# Fitting a helical minibinder to UPF0235 protein CMJ48_09135

How can a pair of helices grip a surface where small nonpolar side chains lie among charged ones? Burying the former is favorable, but stripping water from the latter is costly unless they find partners. That is the problem posed by the strands and loops of this site on UPF0235 protein CMJ48_09135, from a Planctomycetaceae bacterium.

Target: MLNLEATQAGAVLPVRAQPKARKNGVTGTHDGRLRVAVTQAPEKGKANAAIVKLLAKQLKLKASQVSLVAGETSPRKKFLIEGVSLEAVRKRVEELLS

Starting binder, 75 residues: PYELEELVLENMNREIQMLYLMLLAAERNNGGGGGAANRDVAEALYRRLRRLIRARNRLRILYEDEEFARRIRDQ

Predicted starting complex, target first:
Amino acid sequence: MLNLEATQAGAVLPVRAQPKARKNGVTGTHDGRLRVAVTQAPEKGKANAAIVKLLAKQLKLKASQVSLVAGETSPRKKFLIEGVSLEAVRKRVEELLS
Amino acid sequence: PYELEELVLENMNREIQMLYLMLLAAERNNGGGGGAANRDVAEALYRRLRRLIRARNRLRILYEDEEFARRIRDQ
Repeated sequence: MLNLEATQAGAVLPVRAQPKARKNGVTGTHDGRLRVAVTQAPEKGKANAAIVKLLAKQLKLKASQVSLVAGETSPRKKFLIEGVSLEAVRKRVEELLS
Repeated sequence: PYELEELVLENMNREIQMLYLMLLAAERNNGGGGGAANRDVAEALYRRLRRLIRARNRLRILYEDEEFARRIRDQ
């Protein structure tokens, strides 16, 4: 189950990141977090920037709508999503995973 | 070693995380009472958070454009 959180700022999407993967992709859920793989290395924020772009592309959002708000140096990250409801985020994630 | 651009983005990310945690705390305290004052604090934190996120995103784009331009010149 994906543990989305509602805030005044938008929906917060918990992520488990996998840097240095073979391919970019949203690969499932684990422990309430969306699993996200990117090819970029974790150093210097490169993986974080790649995750923002991947999430924006996959959820049909602008990159400016997706922001890292927690877990800059951890595989357990949280991204704020603006401009869509929590229910819309949930539905879009479910469509990706189906 | 760190470059100046990376240090600036790292500091902004740290501030964003702090504001996000403060916003969550303010929203929880609204449920415990406090009324309009707590709502005003949460709204102010939200505006600061949003401004800082937008600034960080713009700066990241500028840094990526500068890095690309350097690569083209170095070819």

Nothing here is tested in the laboratory: all structures and effects on binding are computed. Each step mutates the binder and compares it with the parent sequence, the best design so far.

## Step 1: Ile53Leu

The starting design has no reliable pose, so Ile53, in helix 2, has no assignable contacts. Can moving one methyl group matter?

Result: Predicted affinity is far higher, and this becomes the parent sequence. Leu53 rests against target Ser67 and Val69. Leucine branches farther from the backbone, which probably suits both the helix and this strand surface.

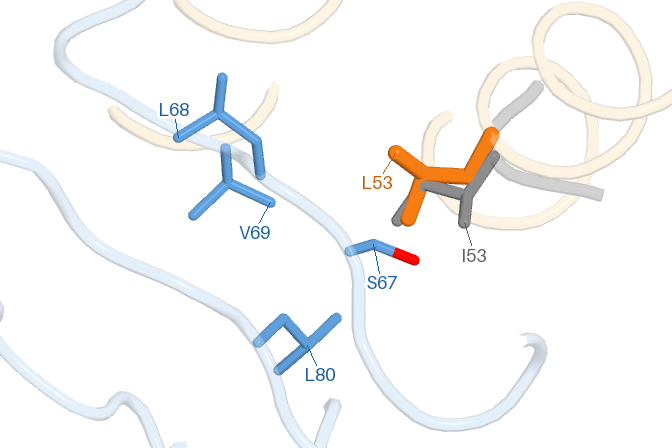
Ile53Leu beside target Ser67, Leu68, Val69 and Leu80, with the old side chain gray, the new one orange and target residues blue. In every panel, a dashed line is a polar contact in that particular model; only those that persist from model to model count as bonds in the text.

## Step 2: Asn13Gln and Leu24Met

In helix 1, Asn13 hydrogen-bonds to target Glu72, while Leu24 grazes target Glu5 and Thr7. What does extra reach do?

Result: Computed binding drops sharply, and the parent sequence stays. The variant has no dependable pose. A longer amide might misplace the hydrogen bond, but this step cannot separate the two mutations.

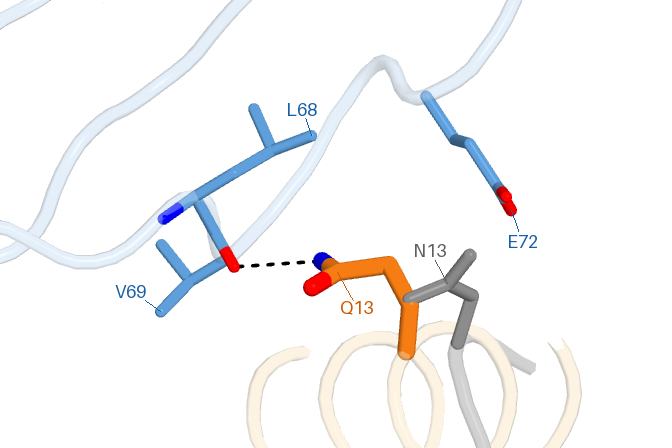
Asn13Gln with target Leu68, Val69 and Glu72.

## Step 3: Asn13Asp, Ala42Gly and Glu43Ala

Asn13 again starts bonded to target Glu72. Ala42 and Glu43, in helix 2, only brush target Gln8. How does an acid fare alongside two smaller side chains?

Result: The variant is far inferior by the score and is discarded. Asp13 puts negative charge beside target Glu72 and loses the hydrogen bond, while binder Glu6 loses its salt bridge to target Lys44. Repulsion is a plausible cause, though glycine may also loosen the helix.

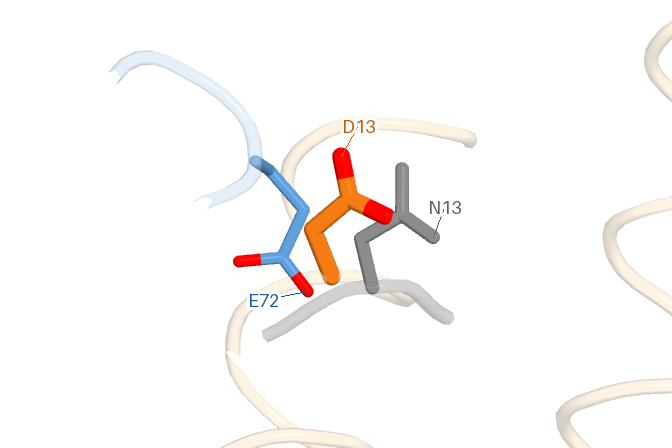
Asn13Asp next to target Glu72.

## Step 4: Gln17Glu and Tyr20Phe

Gln17 lies against target Ala70. One turn along helix 1, Tyr20 covers target Val12, Val69, Ala70 and Lys78. What follows from adding a charge and removing a hydroxyl?

Result: Predicted affinity is higher, and both mutations carry forward. Each residue keeps its partners, and binder Arg28 gains a salt bridge to target Glu5. That pairing may help, but the local contacts do not reveal which mutation is responsible.

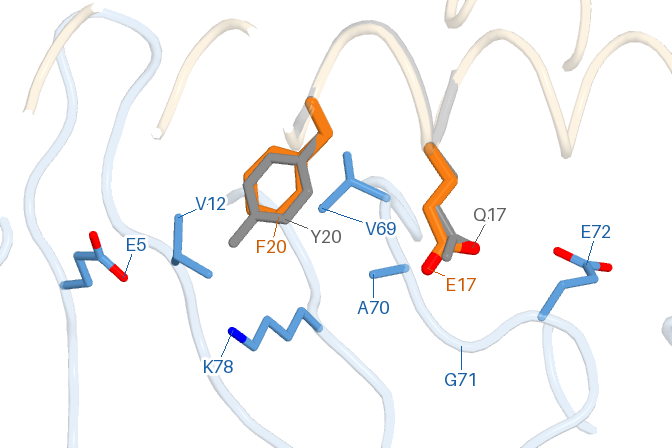
Tyr20Phe and Gln17Glu with target Val12, Val69, Ala70, Gly71 and Lys78.

## Step 5: Arg39Asp, Arg50Asn and Glu67Leu

These helix 2 residues make only glancing contact, with target Gln8, Glu82 and Lys46 respectively. Do such peripheral positions count?

Result: The trio is expected to reduce affinity greatly and is dropped. Asp39 and Leu67 have no lasting contact, and Asn50 still skims target Glu82. These small changes do not explain the loss; altered overall charge or helix stability might.

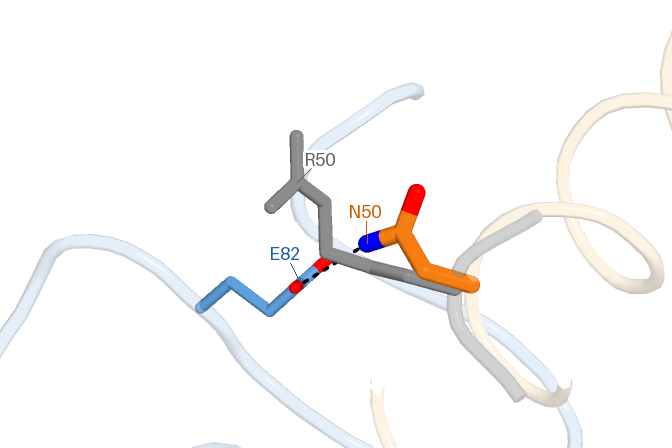
Arg50Asn near target Glu82.

## Step 6: Gly31Lys, Tyr46Trp and Asn57Arg

Gly31 and Asn57 have no regular target partner. Tyr46, in helix 2, touches target Ala9 and hydrogen-bonds to target Glu82. What do three larger side chains bring?

Result: Computed binding goes up, giving a new parent sequence. Trp46 gives up the hydrogen bond but spreads across target Thr7, Gln8 and Ala9. Arg57 reaches target Ser64, Lys31 remains free, and binder Glu17 gains a hydrogen bond to the backbone of target Gly71. Broader coverage may explain the gain, as may replacing a flexible glycine.

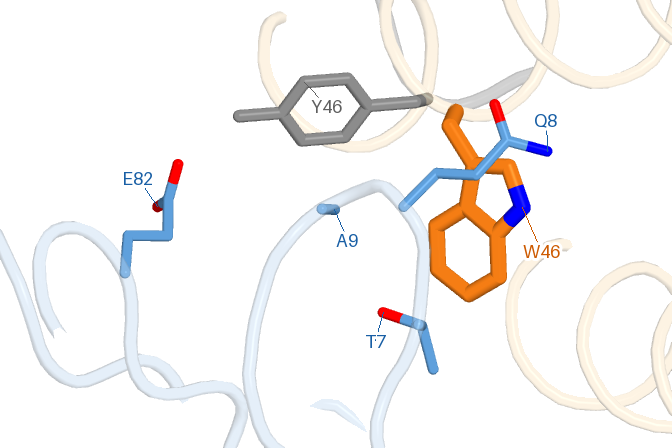
Tyr46Trp with target Thr7, Gln8, Ala9 and Glu82.

## Step 7: Leu24Gln and Glu27Lys

In helix 1, Leu24 now leans on target Glu5, and Glu27 on target Thr7. How do a polar amide and a charge reversal compare?

Result: Predicted affinity is about level, so the parent sequence stands. Gln24 hydrogen-bonds to target Glu5, while Lys27 forms a salt bridge with it and bonds to the backbone of target Ala6. Binder Arg28 loses its own bridge to that glutamate, so the variant seems merely to trade partners.

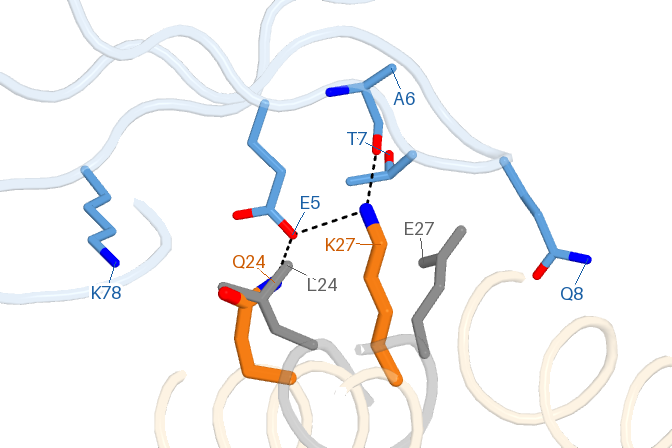
Glu27Lys and Leu24Gln with target Glu5, Ala6, Thr7 and Gln8.

## Step 8: Phe20Tyr and Glu27Pro

Phe20 spans target Val12, Val69, Ala70 and Lys78, and Glu27 touches target Thr7. What happens when the hydroxyl returns together with a proline?

Result: This pair is inferior by the score and is set aside. Tyr20 keeps all the ring's partners, but Pro27 makes no stable contact and binder Leu24 comes away from target Glu5. Proline lacks the backbone NH that helices rely on, making it the likelier cause.

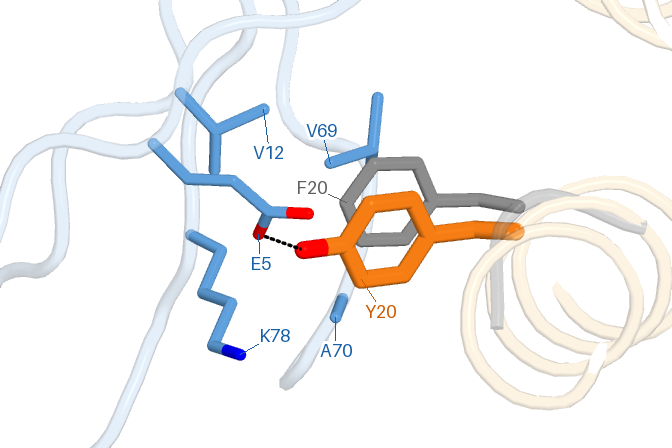
Phe20Tyr over target Val12, Val69, Ala70 and Lys78.

## Step 9: Phe20Trp and Leu24Arg

Phe20 occupies the same patch, with Leu24 against target Glu5. How are a bigger ring and a positive charge received?

Result: Computed binding goes down, and neither mutation is kept. Trp20 retains target Val12 and Val69 but loses Ala70 and Lys78. Arg24 pairs with target Glu5 as binder Arg28 lets go. The larger ring may fit poorly, with a swapped salt bridge offering little compensation.

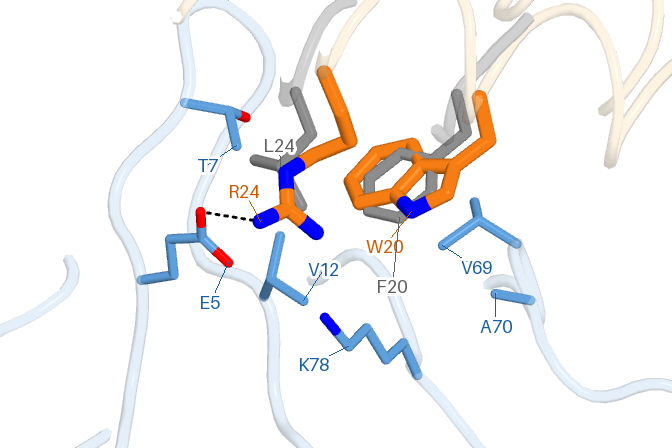
Phe20Trp and Leu24Arg with target Glu5, Val12, Val69, Ala70 and Lys78.

## Step 10: Arg28Val, Arg54Val and Arg56Glu

Arg28 pairs with target Glu5 but sits near positively charged target Lys78. In helix 2, Arg54 has no steady partner, and Arg56 hydrogen-bonds to the backbone of target Leu68. What does replacing all three do?

Result: Predicted affinity is much lower, and the parent sequence remains. No trustworthy pose emerges. The new side chains cannot reproduce either polar bond, and valine suits helices poorly, so several causes are possible.

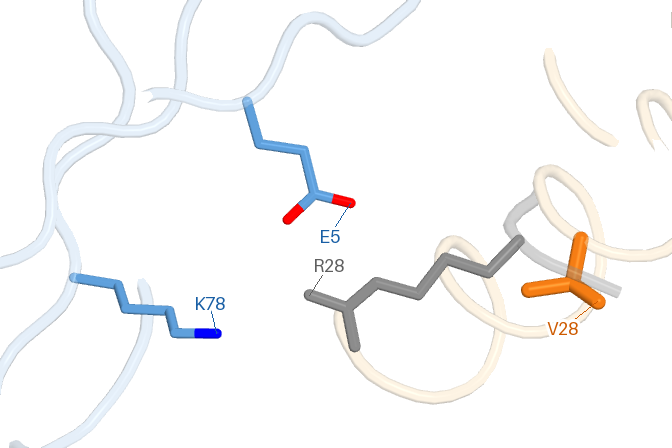
Arg28Val, laid onto the parent's pose, with target Glu5 and Lys78.

## Step 11: Phe20Leu

Phe20 lies across target Val12, Val69, Ala70 and Lys78. Does this position need a ring, or just a nonpolar side chain?

Result: Leucine is expected to reduce affinity and is not adopted. It holds target Val69 and Lys78 but misses Val12 and Ala70, and added packing by binder Ile16 and Trp46 does not make up the difference. This lone mutation suggests that the ring's breadth matters.

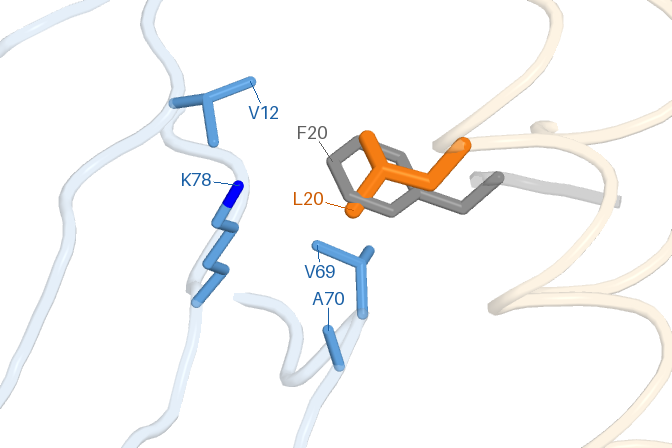
Phe20Leu with target Val12, Val69, Ala70 and Lys78.

## Step 12: Leu23Ala and Glu43Ala

Leu23, in helix 1, makes no consistent target contact, and Glu43 just skims target Gln8. What comes of trimming both?

Result: The variant is superior by the score and becomes the parent sequence. Neither alanine adds a contact; binder Glu27 gains one with target Gln8, and binder Arg50 loses one with target Ala9. The contacts offer little explanation, though alanine's preference for helices may contribute.

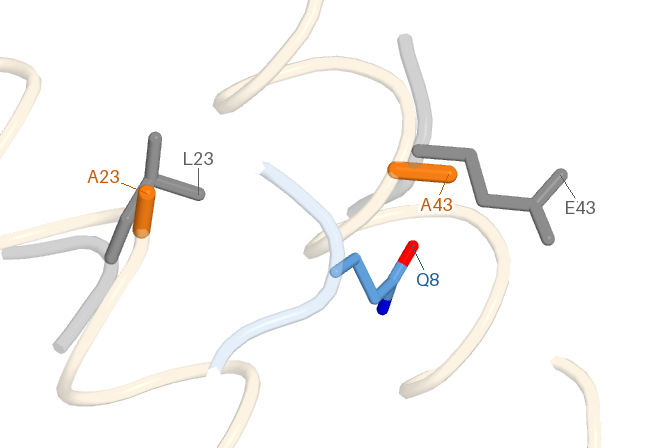
Glu43Ala and Leu23Ala with target Gln8.

## Step 13: Ile16Leu and Phe20Ile

Ile16, in helix 1, presses on target Val69, beside the patch under Phe20. How does a different pair of branched side chains fit?

Result: Computed binding falls, leaving the parent sequence in place. Leu16 scarcely reaches target Val69, the only partner Ile20 keeps. Reduced nonpolar coverage probably outweighs a new salt bridge between binder Arg56 and target Glu72.

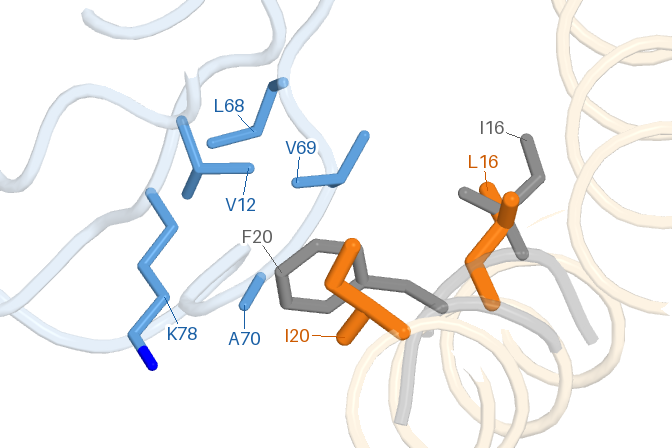
Phe20Ile and Ile16Leu with target Val12, Val69, Ala70 and Lys78.

## Step 14: Glu27Asp and Lys31Gly

Glu27 touches target Thr7 and Gln8 and hydrogen-bonds to the latter's backbone. Lys31 now bonds to the backbone of target Ala6. Does shortening them matter?

Result: Predicted affinity is essentially unchanged, and the parent sequence is retained. Asp27 keeps the backbone bond and the contact with target Thr7, while Gly31 has no partner. The lysine's hydrogen bond appears dispensable here.

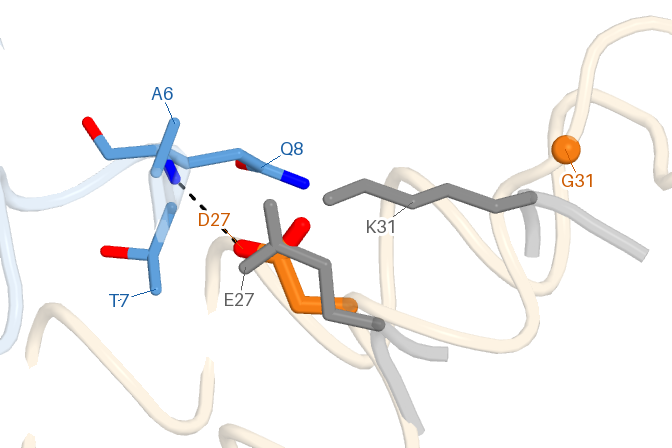
Glu27Asp and Lys31Gly with target Ala6, Thr7 and Gln8.

## Step 15: Phe20Tyr

Phe20 still covers target Val12, Val69, Ala70 and Lys78. What does the hydroxyl do on its own?

Result: The two designs are roughly tied by the score, so Phe20 stays. Tyr20 touches the same residues. Although the parent has changed, this points toward Glu27Pro for the loss in step 8 and hints at Gln17Glu for the gain in step 4.

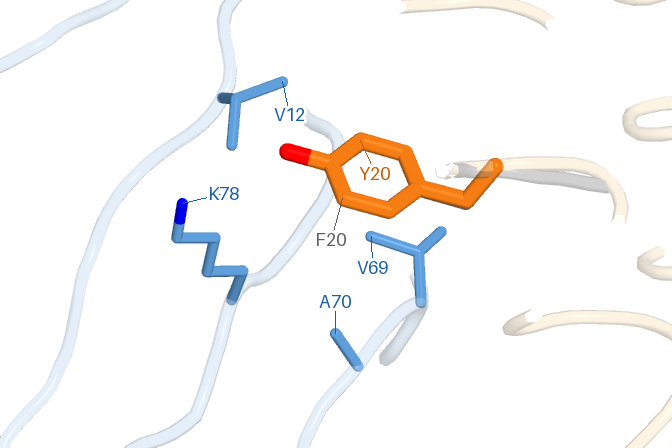
Phe20Tyr against target Val12, Val69, Ala70 and Lys78.

## Step 16: Glu6Trp, Leu24Met and Arg71Lys

Glu6, in helix 1, rests on target Lys44. Leu24 lightly touches target Glu5 and Thr7, and Arg71, in helix 2, has no persistent partner. How does the interface respond?

Result: Computed binding holds about steady, and the mutations are not carried forward. Trp6 still meets target Lys44, Met24 sits more fully on target Glu5 and Thr7, and Lys71 stays unengaged. Methionine seems tolerated, which makes Asn13Gln the likelier source of the loss in step 2.

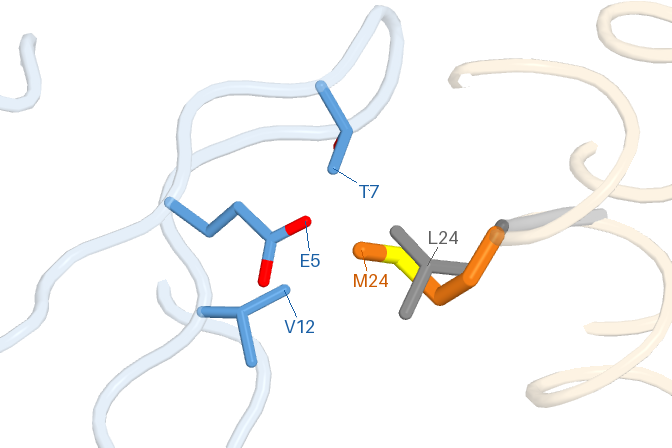
Leu24Met with target Glu5, Thr7 and Val12.

## What this target wants

The best design comes from step 12, with a confidently modelled interface and far higher predicted affinity than the start.

Final binder: PYELEELVLENMNREIEMLFLMALAAERNNKGGGGAANRDVAAALWRRLRRLLRARRRLRILYEDEEFARRIRDQ

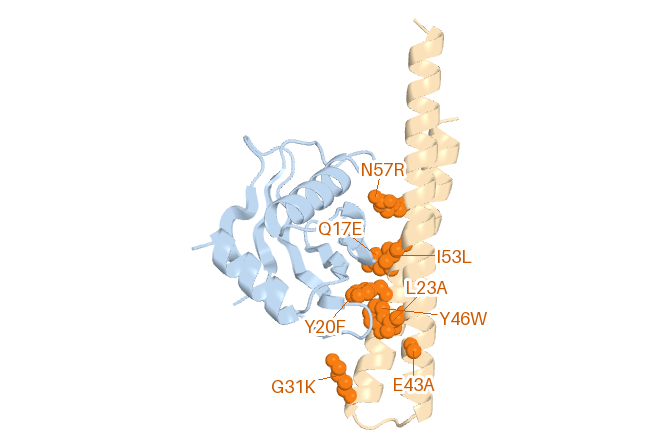
The final complex, with the target pale blue, the binder pale orange and side chains that differ from the start as orange spheres.

The predictions favor a nonpolar center around target Val69: leucine at binder position 53, phenylalanine or tyrosine at 20, and Ile16 alongside. Binder Trp46 covers target Thr7 to Ala9, though its benefit is never isolated.

Around that center, the models favor matched polar partners. Binder Asn13 bonds to target Glu72, and binder Arg28 and Arg50 pair with target Glu5 and Glu82. Binder Glu17, Glu27 and Arg56 hydrogen-bond to the target backbone. Binder positions 6, 24 and 31 appear more forgiving.

The predictions argue against leucine at 20 and, from combined mutations, against isoleucine or tryptophan there, glutamine or aspartate at 13, proline at 27, and removing several arginines at once. Adding another partner for target Glu5 brings no computed gain in the variants where binder Arg28 loses its hold.